# Side-chain substitutions in a minibinder for a histidine kinase

The target was a histidine kinase from Pseudomonadota, possibly a single domain of it.

Target sequence: MTLDRAAQLQRWRLAIENASFGVWDLDPFQEMVHYSPPWKARLGFPRIHEPDNTGFWRCRVHPDDLESMQGSLRSHLDGKASSYEMRFRLRSNGSGYRTVLSRGRVVERDANGNATRMVGTMVDLTGRPTTRSLHGLAAEDPEQAIERPSRLPLHAILGVAGAPYEAHPLIERVSDLLDLALREGSATR

Starting minibinder: SFEELIKNMFEVADKFMELIERADDAIEDLNPKARKKIKEILEFMFDELQDRYLDILERINKASEDEIKDVIKTYEDYIKLINKVLKEL

Structure prediction before any mutation:
């Protein structure tokens, strides 16, 4: 079903205005990005309902992470990568850095293939070093990306690659694996 | 309504993120093998739910109320599993 333009804008406004972890909407030609107001407020920024020039946010990316972040973003905008996922350090409206995981996808292109709109998420990972380490290392080696299997070994354990349509519901399989791991932890502590 | 569903989806997503951080902290004292297995499961839940959430945002103008309800249910199911981890530790 295709909504009219006013209804489309209303749905998007509801999504972005109410998201407490980061939701962003990027116009790459205008270099403007709109972040969800609760996210901006959590980082201590004023003017939480207004879009920002992308330069404002680029200046807050840790200098050591900037080139990698921009390269990944450009690769997806140009259509060379199927999605954008990047971990980087982002300065709050104080002196501290937050480690964030940003994921996004182009949702509109013009007739020439130029990206005209990209949407995504931004999640604060500060204080979760193992998750941060796994995502960062896996994303930076293109030769290893070609040879890398499904992202987490859990997909192989769940039998996703070989499972027929009558496979056990995913939630129940995840629950069984958690029960097994918890018993293993209790027995050997 | 669609507005209520969107607000509910964000509310359960916030709850999920809070609980996954607490679970990640709570498993620090487990033996390394069990901790690694549980952390991999938590990371799978996180990755799947962020992906599903991005899929809804990507298709917000086409997403049905039933699709949003399914995402909410998945978040709620994972919240129950994470609460189980927290309760047993």
């Amino acid at each position: 079903m295709t909504l009219d333009r006013a209804a489309q804008l209303q749905r998007w406004r509801l999504a972005i205005e109410n998201a407490s972890f980061g939701v962003w909407d990027l116009d790459p030609f205008q270099e403007m990005v709109h972040y969800s107001p609760p996210w901006k407020a959590r980082l201590g920024f004023p003017r939480i309902h207004e879009p920002d020039n992308t330069g404002f946010w680029r200046c807050r990316v840790h200098p050591d992470d900037l080139e990698s972040m921009q390269g990944s973003l450009r690769s997806h905008l140009d259509g060379k990568a199927s999605s954008y996922e990047m971990r980087f350090r982002l300065r709050s409206n104080g002196s501290g850095y937050r480690t964030v995981l940003s994921r996004g996808r182009v949702v509109e292109r013009d007739a020439n293939g130029n990206a005209t709109r990209m949407v995504g998420t931004m999640v604060d990972l500060t204080g979760r070093p193992t998750t941060r380490s796994l995502h960062g290392l896996a994303a930076e080696d293109p030769e290893q990306a070609i040879e890398r299997p499904s992202r987490l070994p859990l997909h192989a354990i769940l039998g996703v690659a070989g499972a027929p349509y009558e496979a056990h519901p995913l939630i129940e399989r995840v629950s069984d694996l958690l029960d097994l791991a918890l018993r293993e932890g209790s027995a050997t502590r | 309504s669609f507005e209520e569903l969107i607000k509910n989806m964000f509310e359960v997503a916030d709850k999920f993120m809070e609980l996954i951080e607490r679970a990640d902290d709570a498993i620090e004292d487990l033996n390394p093998k069990a901790r690694k297995k549980i952390k991999e499961i938590l990371e799978f839940m996180f990755d799947e739910l962020q992906d599903r959430y991005l899929d809804i945002l990507e298709r917000i103008n086409k997403a049905s109320e039933d699709e949003i309800k399914d995402v909410i249910k998945t978040y709620e199911d994972y919240i129950k599993l994470i609460n189980k981890v927290l309760k047993e530790l």

All structures and substitution effects here were computationally predicted, not measured.

## Step 1: L54F

L54F had no real effect on predicted binding. Leu54, in the binder's second helix, lay against the target's strand residues Arg103, Gly104 and Gly120. Phenylalanine kept these neighbours and also reached Arg105 and Thr121, but the wider contact brought no advantage. The starting design remained the current lead.

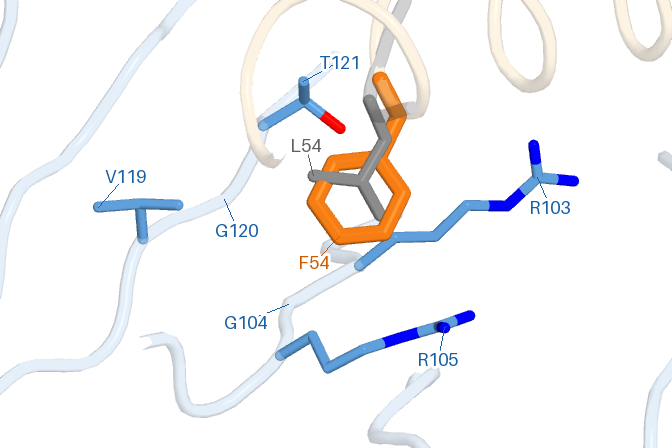
L54F (old side chain gray, new orange) beside target Arg103, Gly104, Arg105, Gly120 and Thr121 (blue). These views use one predicted model apiece and draw its polar contacts as dashes; the text follows the consensus of the predictions, so the two can differ.

## Step 2: R59N

Next to the current lead, the R59N variant was predicted to bind about equally well. Neither side chain at this second-helix position touched the target consistently. The binder shifted, its first helix trading contacts with the target's Arg11, Leu14 and Asn18 for others around Ala167 and Ile171. Arg59 stayed.

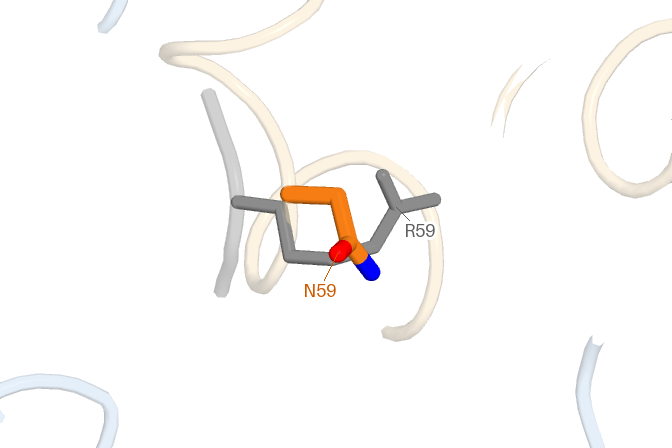
R59N, with no target residue close enough to draw.

## Step 3: E58L

The model's verdict on E58L was probably no real difference in affinity. Glu58, in the binder's second helix, had formed a salt bridge with the target's Arg105 and touched Val107. Leucine kept only the packing against Arg105, and the binder repositioned. The charge pair seemed dispensable, but Glu58 was retained.

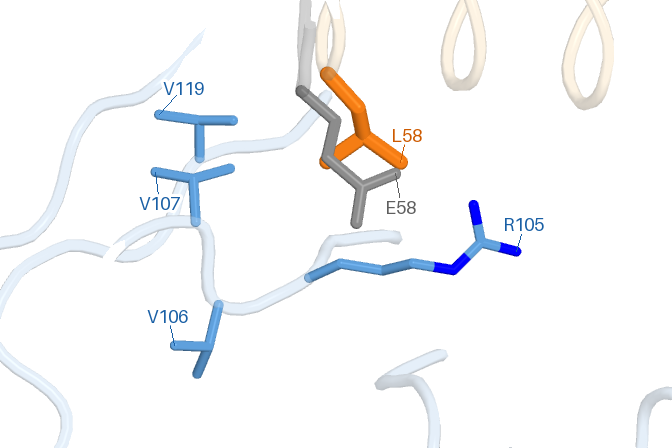
E58L near target Arg105, Val107 and Val119.

## Step 4: E21Q

The predicted outcome for E21Q, against the current lead, was a wash. Glu21, in the binder's first helix, had rested against the target's loop residue Arg128, whereas neutral glutamine found no lasting partner. That contact apparently mattered little, and the substitution was not kept.

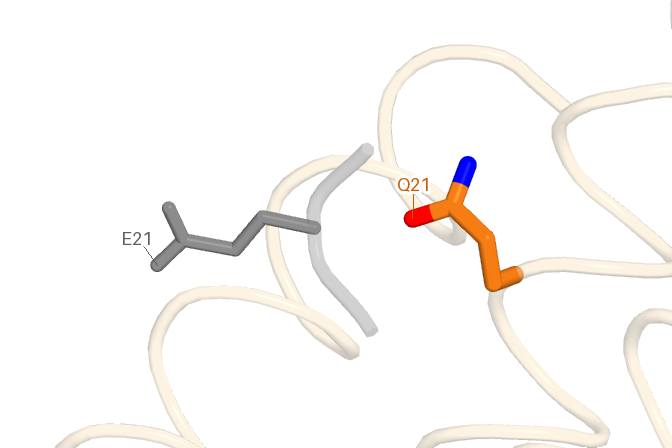
E21Q, with the old binder laid onto the new pose and no target residue near enough to show.

## Step 5: E43N

E43N improved predicted binding. Glu43, in the binder's second helix, had hydrogen-bonded to the target's Thr131; the shorter, neutral asparagine only grazed the stretch around Arg128 and Thr131. Nearby, binder Phe44 exchanged target His155 and Leu158 for Leu134, while binder Met45 reached Val174. The benefit may have come from this repacking. The variant became the current lead.

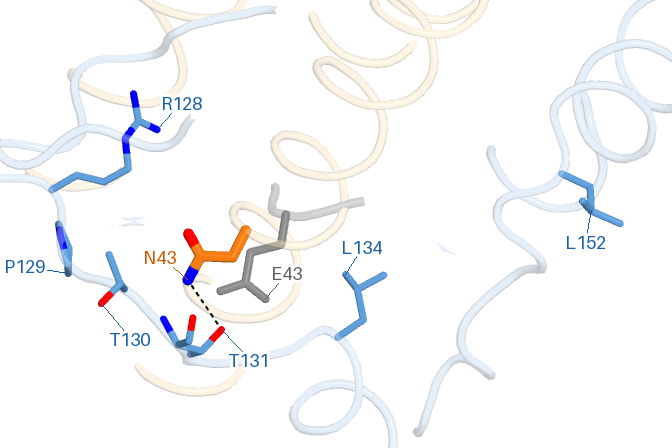
E43N beside target Arg128, Pro129, Thr130, Thr131 and Leu134.

## Step 6: R52Y

Compared with the current lead, the R52Y variant was predicted to bind worse. Arg52, in the binder's second helix, had no stable partner on the target. Tyrosine merely brushed the target's Arg151, and the binder moved. A rigid ring may have fitted less easily than a flexible, charged chain, and Arg52 stayed.

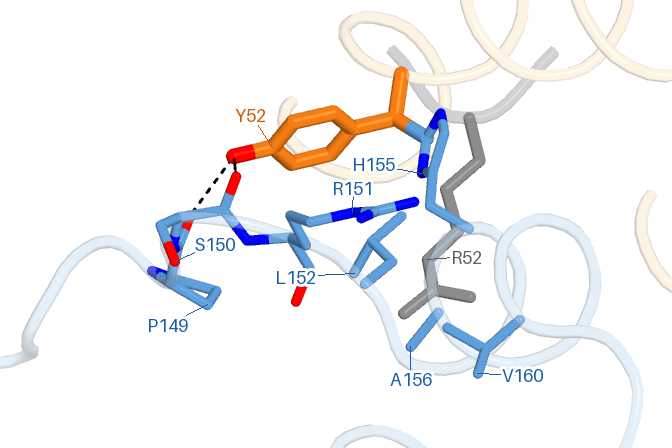
R52Y near target Arg151, Leu152 and His155.

## Step 7: Y78M

For Y78M, the prediction was a probable loss in affinity. Tyr78, in the binder's third helix, packed against Ile171 on a target helix. Methionine kept that contact and added Leu170, so lost partners did not explain the result. A firm aromatic ring perhaps suited this hydrophobic surface better, and tyrosine was retained.

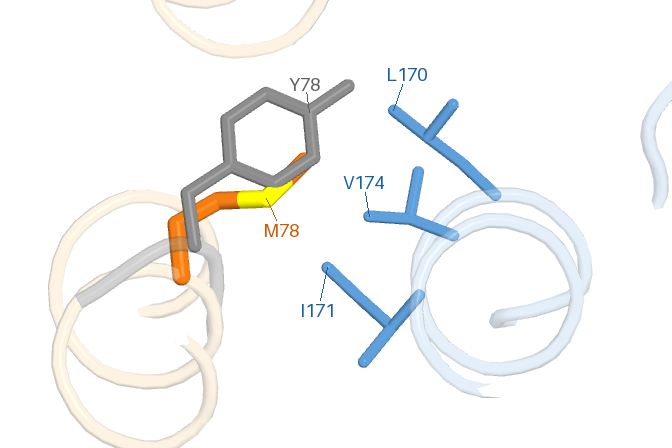
Y78M against target Leu170, Ile171 and Val174.

## Step 8: Q50I

For Q50I, the modelled comparison with the current lead came out even. Gln50, in the binder's second helix, hydrogen-bonded to the target's Thr121 and touched Arg103 and Val123. Isoleucine packed against Phe21, Thr121 and Val123 in a shifted pose. Hydrophobic contact may have offset the lost hydrogen bond, but Gln50 stayed.

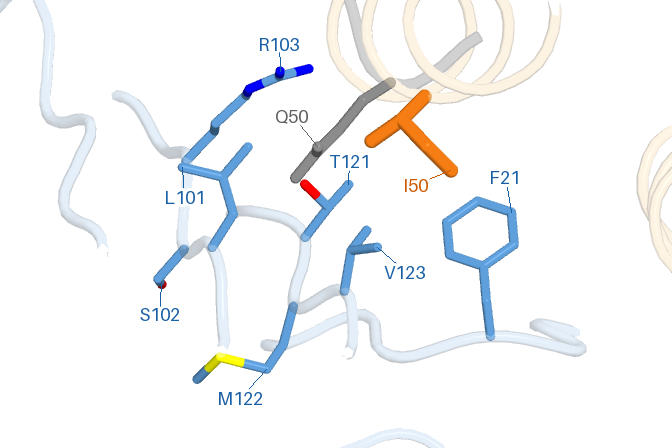
Q50I among target Phe21, Arg103, Thr121 and Val123.

## Step 9: D70V

D70V greatly weakened predicted binding. Neither residue at this third-helix position engaged the target, so direct contacts offered no explanation. The pose changed, and the binder's first helix lost its hold on the target's Arg11 and Leu14. Valine, a poor helix former, might have disturbed the binder itself. The substitution was dropped.

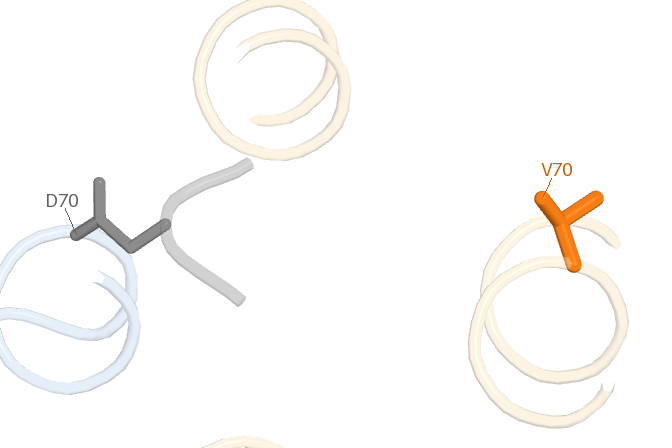
D70V, with the old binder laid onto the new pose and no target residue within drawing range.

## Step 10: I6V

Beside the current lead, the I6V variant was expected to bind less well. Both residues packed from the binder's first helix against the target's Leu14, although valine, one carbon smaller, may have done so less snugly. Binder Phe44 also lost touch with target Leu134. Ile6 was kept.

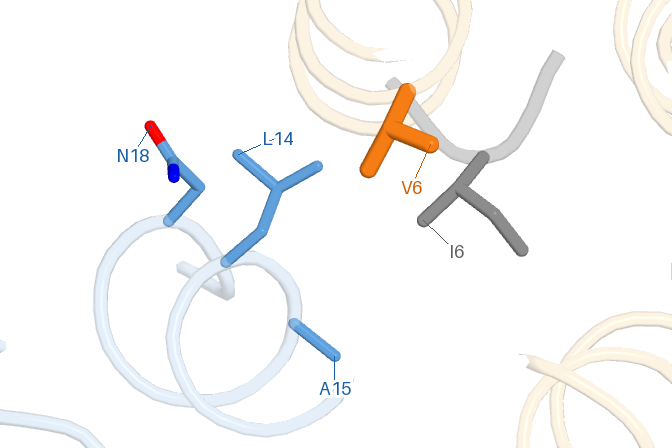
I6V next to target Leu14, Ala15 and Asn18.

## Step 11: R59E

The model's reading of R59E was a probable large loss in affinity. Binder Arg59 now just skimmed the target's Ile157, while glutamate made no sustained contact. The binder shifted, and its Ile6 left target Leu14. Since asparagine had been tolerated earlier, the added negative charge was a likelier cause than the missing arginine. Arg59 stayed.

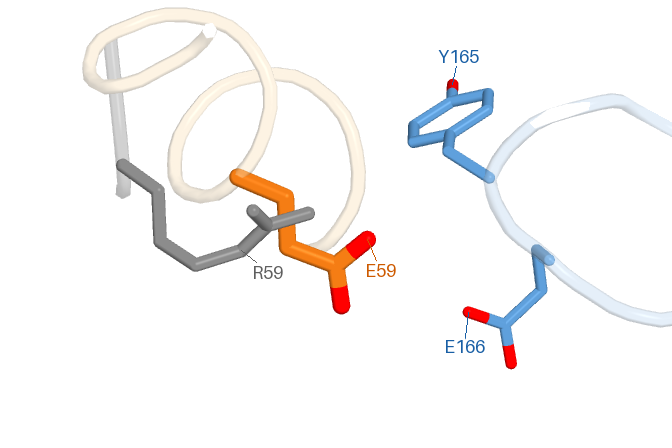
R59E near target Tyr165 and Glu166, with the old binder laid onto the new pose.

## Step 12: K37R

The computed outcome for K37R, relative to the current lead, was a gain. Lysine and arginine both formed a salt bridge from the binder's second helix to the target's helical Glu184. Arginine's broad guanidinium group may have offered better geometry, though the contacts did not establish this. The new lead carried E43N and K37R.

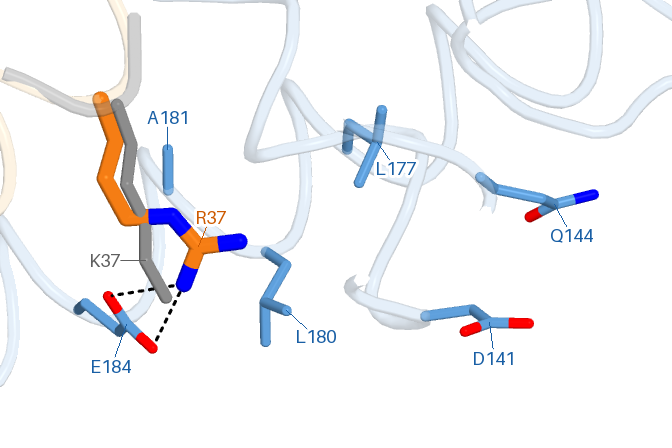
K37R beside target Leu177, Ala181 and Glu184.

## Step 13: R52W

R52W weakened predicted binding. Binder Arg52 had only grazed the target's Tyr165, whereas tryptophan packed against Pro153 and Leu154. Elsewhere, binder Phe10, Gln50 and Leu81 lost contact with target Phe21, Leu101 and Leu178, respectively. As with tyrosine, a bulky ring seemed to unsettle the wider fit, and it was not adopted.

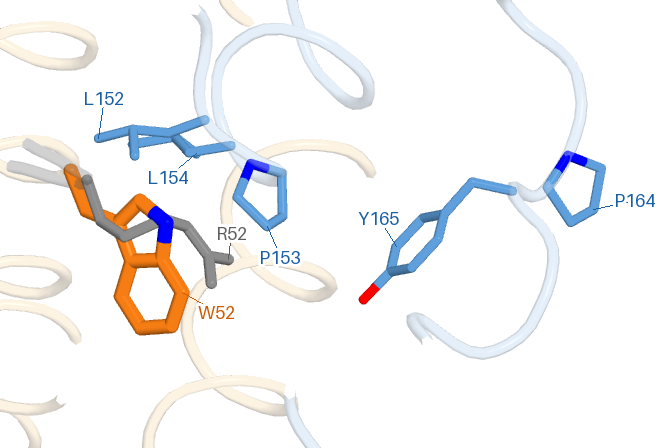
R52W near target Pro153, Leu154 and Tyr165.

## Step 14: L54F

Set against the current lead, which now carried E43N and K37R, the L54F variant was predicted to bind far worse. Binder Leu54 spanned the target's Arg103, Gly104, Val119, Gly120 and Thr121. Phenylalanine lost Arg103 and Val119, and binder Asp47 lost its backbone hydrogen bond with Arg103. The same substitution had been neutral in step 1, so room for the ring apparently depended on the surrounding interface. Leu54 stayed.

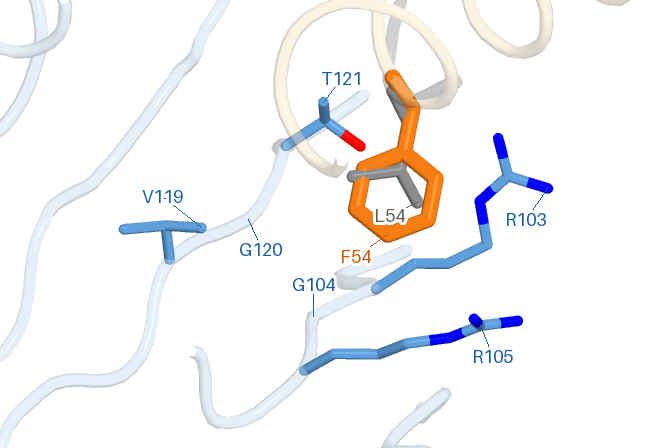
L54F over target Arg103, Gly104, Val119, Gly120 and Thr121.

## Step 15: E58Y

For E58Y, the model pointed to a probable steep drop in affinity. Binder Glu58 rested on the target's Arg105, while tyrosine lay on Val107 instead. The pose shifted, breaking hydrogen bonds from binder Asn31 to the backbone of target Glu184 and from binder Asn43 to target Arg128. Because leucine had been tolerated, ring bulk was a more plausible cause than lost charge. Glu58 was retained.

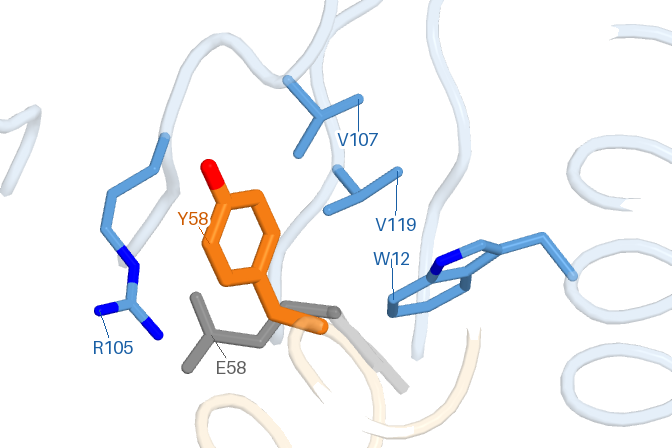
E58Y near target Trp12, Arg105 and Val107.

## Step 16: L49M

The predicted result for L49M, measured against the current lead, was a gain. Neither residue at this second-helix position held a contact with the target, suggesting an indirect effect. Binder Asn31 gained a hydrogen bond to the backbone of target Gly185, while binder Arg37 and Met45 settled against Ala181 and Val174, respectively. The substitution was carried forward.

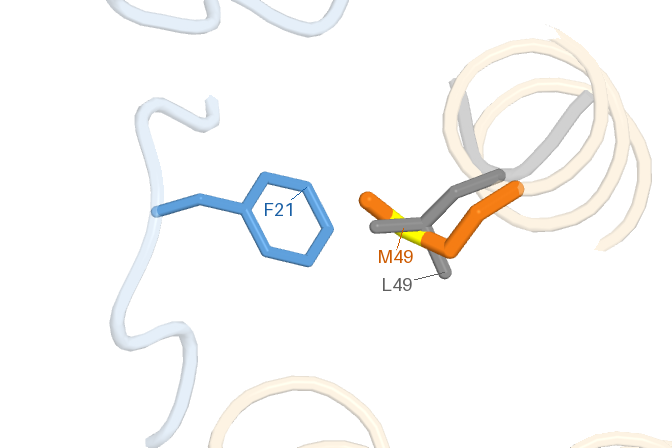
L49M with target Phe21 nearby.

## What this target wants from a binder

The best design combined E43N, K37R and L49M. It was predicted to bind far better than the starting design, with a confidently modelled interface.

Final minibinder: SFEELIKNMFEVADKFMELIERADDAIEDLNPKARKRIKEILNFMFDEMQDRYLDILERINKASEDEIKDVIKTYEDYIKLINKVLKEL

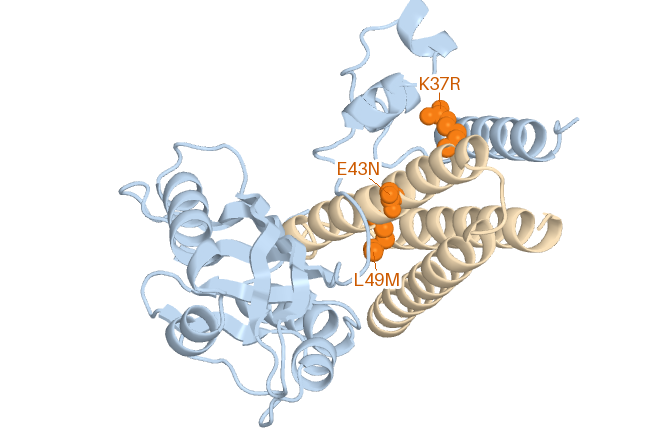
The final complex, with the target pale blue, the binder pale orange and the changed side chains as orange spheres.

The predictions favored hydrophobic packing from all three binder helices. Binder Phe10 and Tyr53 met target Phe21, while binder Leu57 and Ile60 met Trp12. Binder Phe44 lay against target Leu154, Leu158 and Leu170, and binder Ile38, Ile41, Met45, Tyr78, Leu81 and Val85 covered the helical face from Ile171 to Leu182. Binder Asp47 and Asp51 supplied acidic partners for target Arg103, and binder Lys84 paired with Asp179. Most of these positions were never varied, so their importance was inferred from the structures alone.

Among the tested binder positions, the predictions favored long, basic arginine at 37, short, neutral asparagine at 43 and flexible methionine at 49. They also preferred isoleucine at 6, leucine at 54 and aromatic tyrosine at 78, while 21 and 50 each tolerated the alternative tried. They argued against aromatic rings at 52, 54 and 58, glutamate at 59 and valine at 6 or 70. Extra contacts alone did not ensure better predicted binding, and positions that scarcely touched the target could still change it greatly.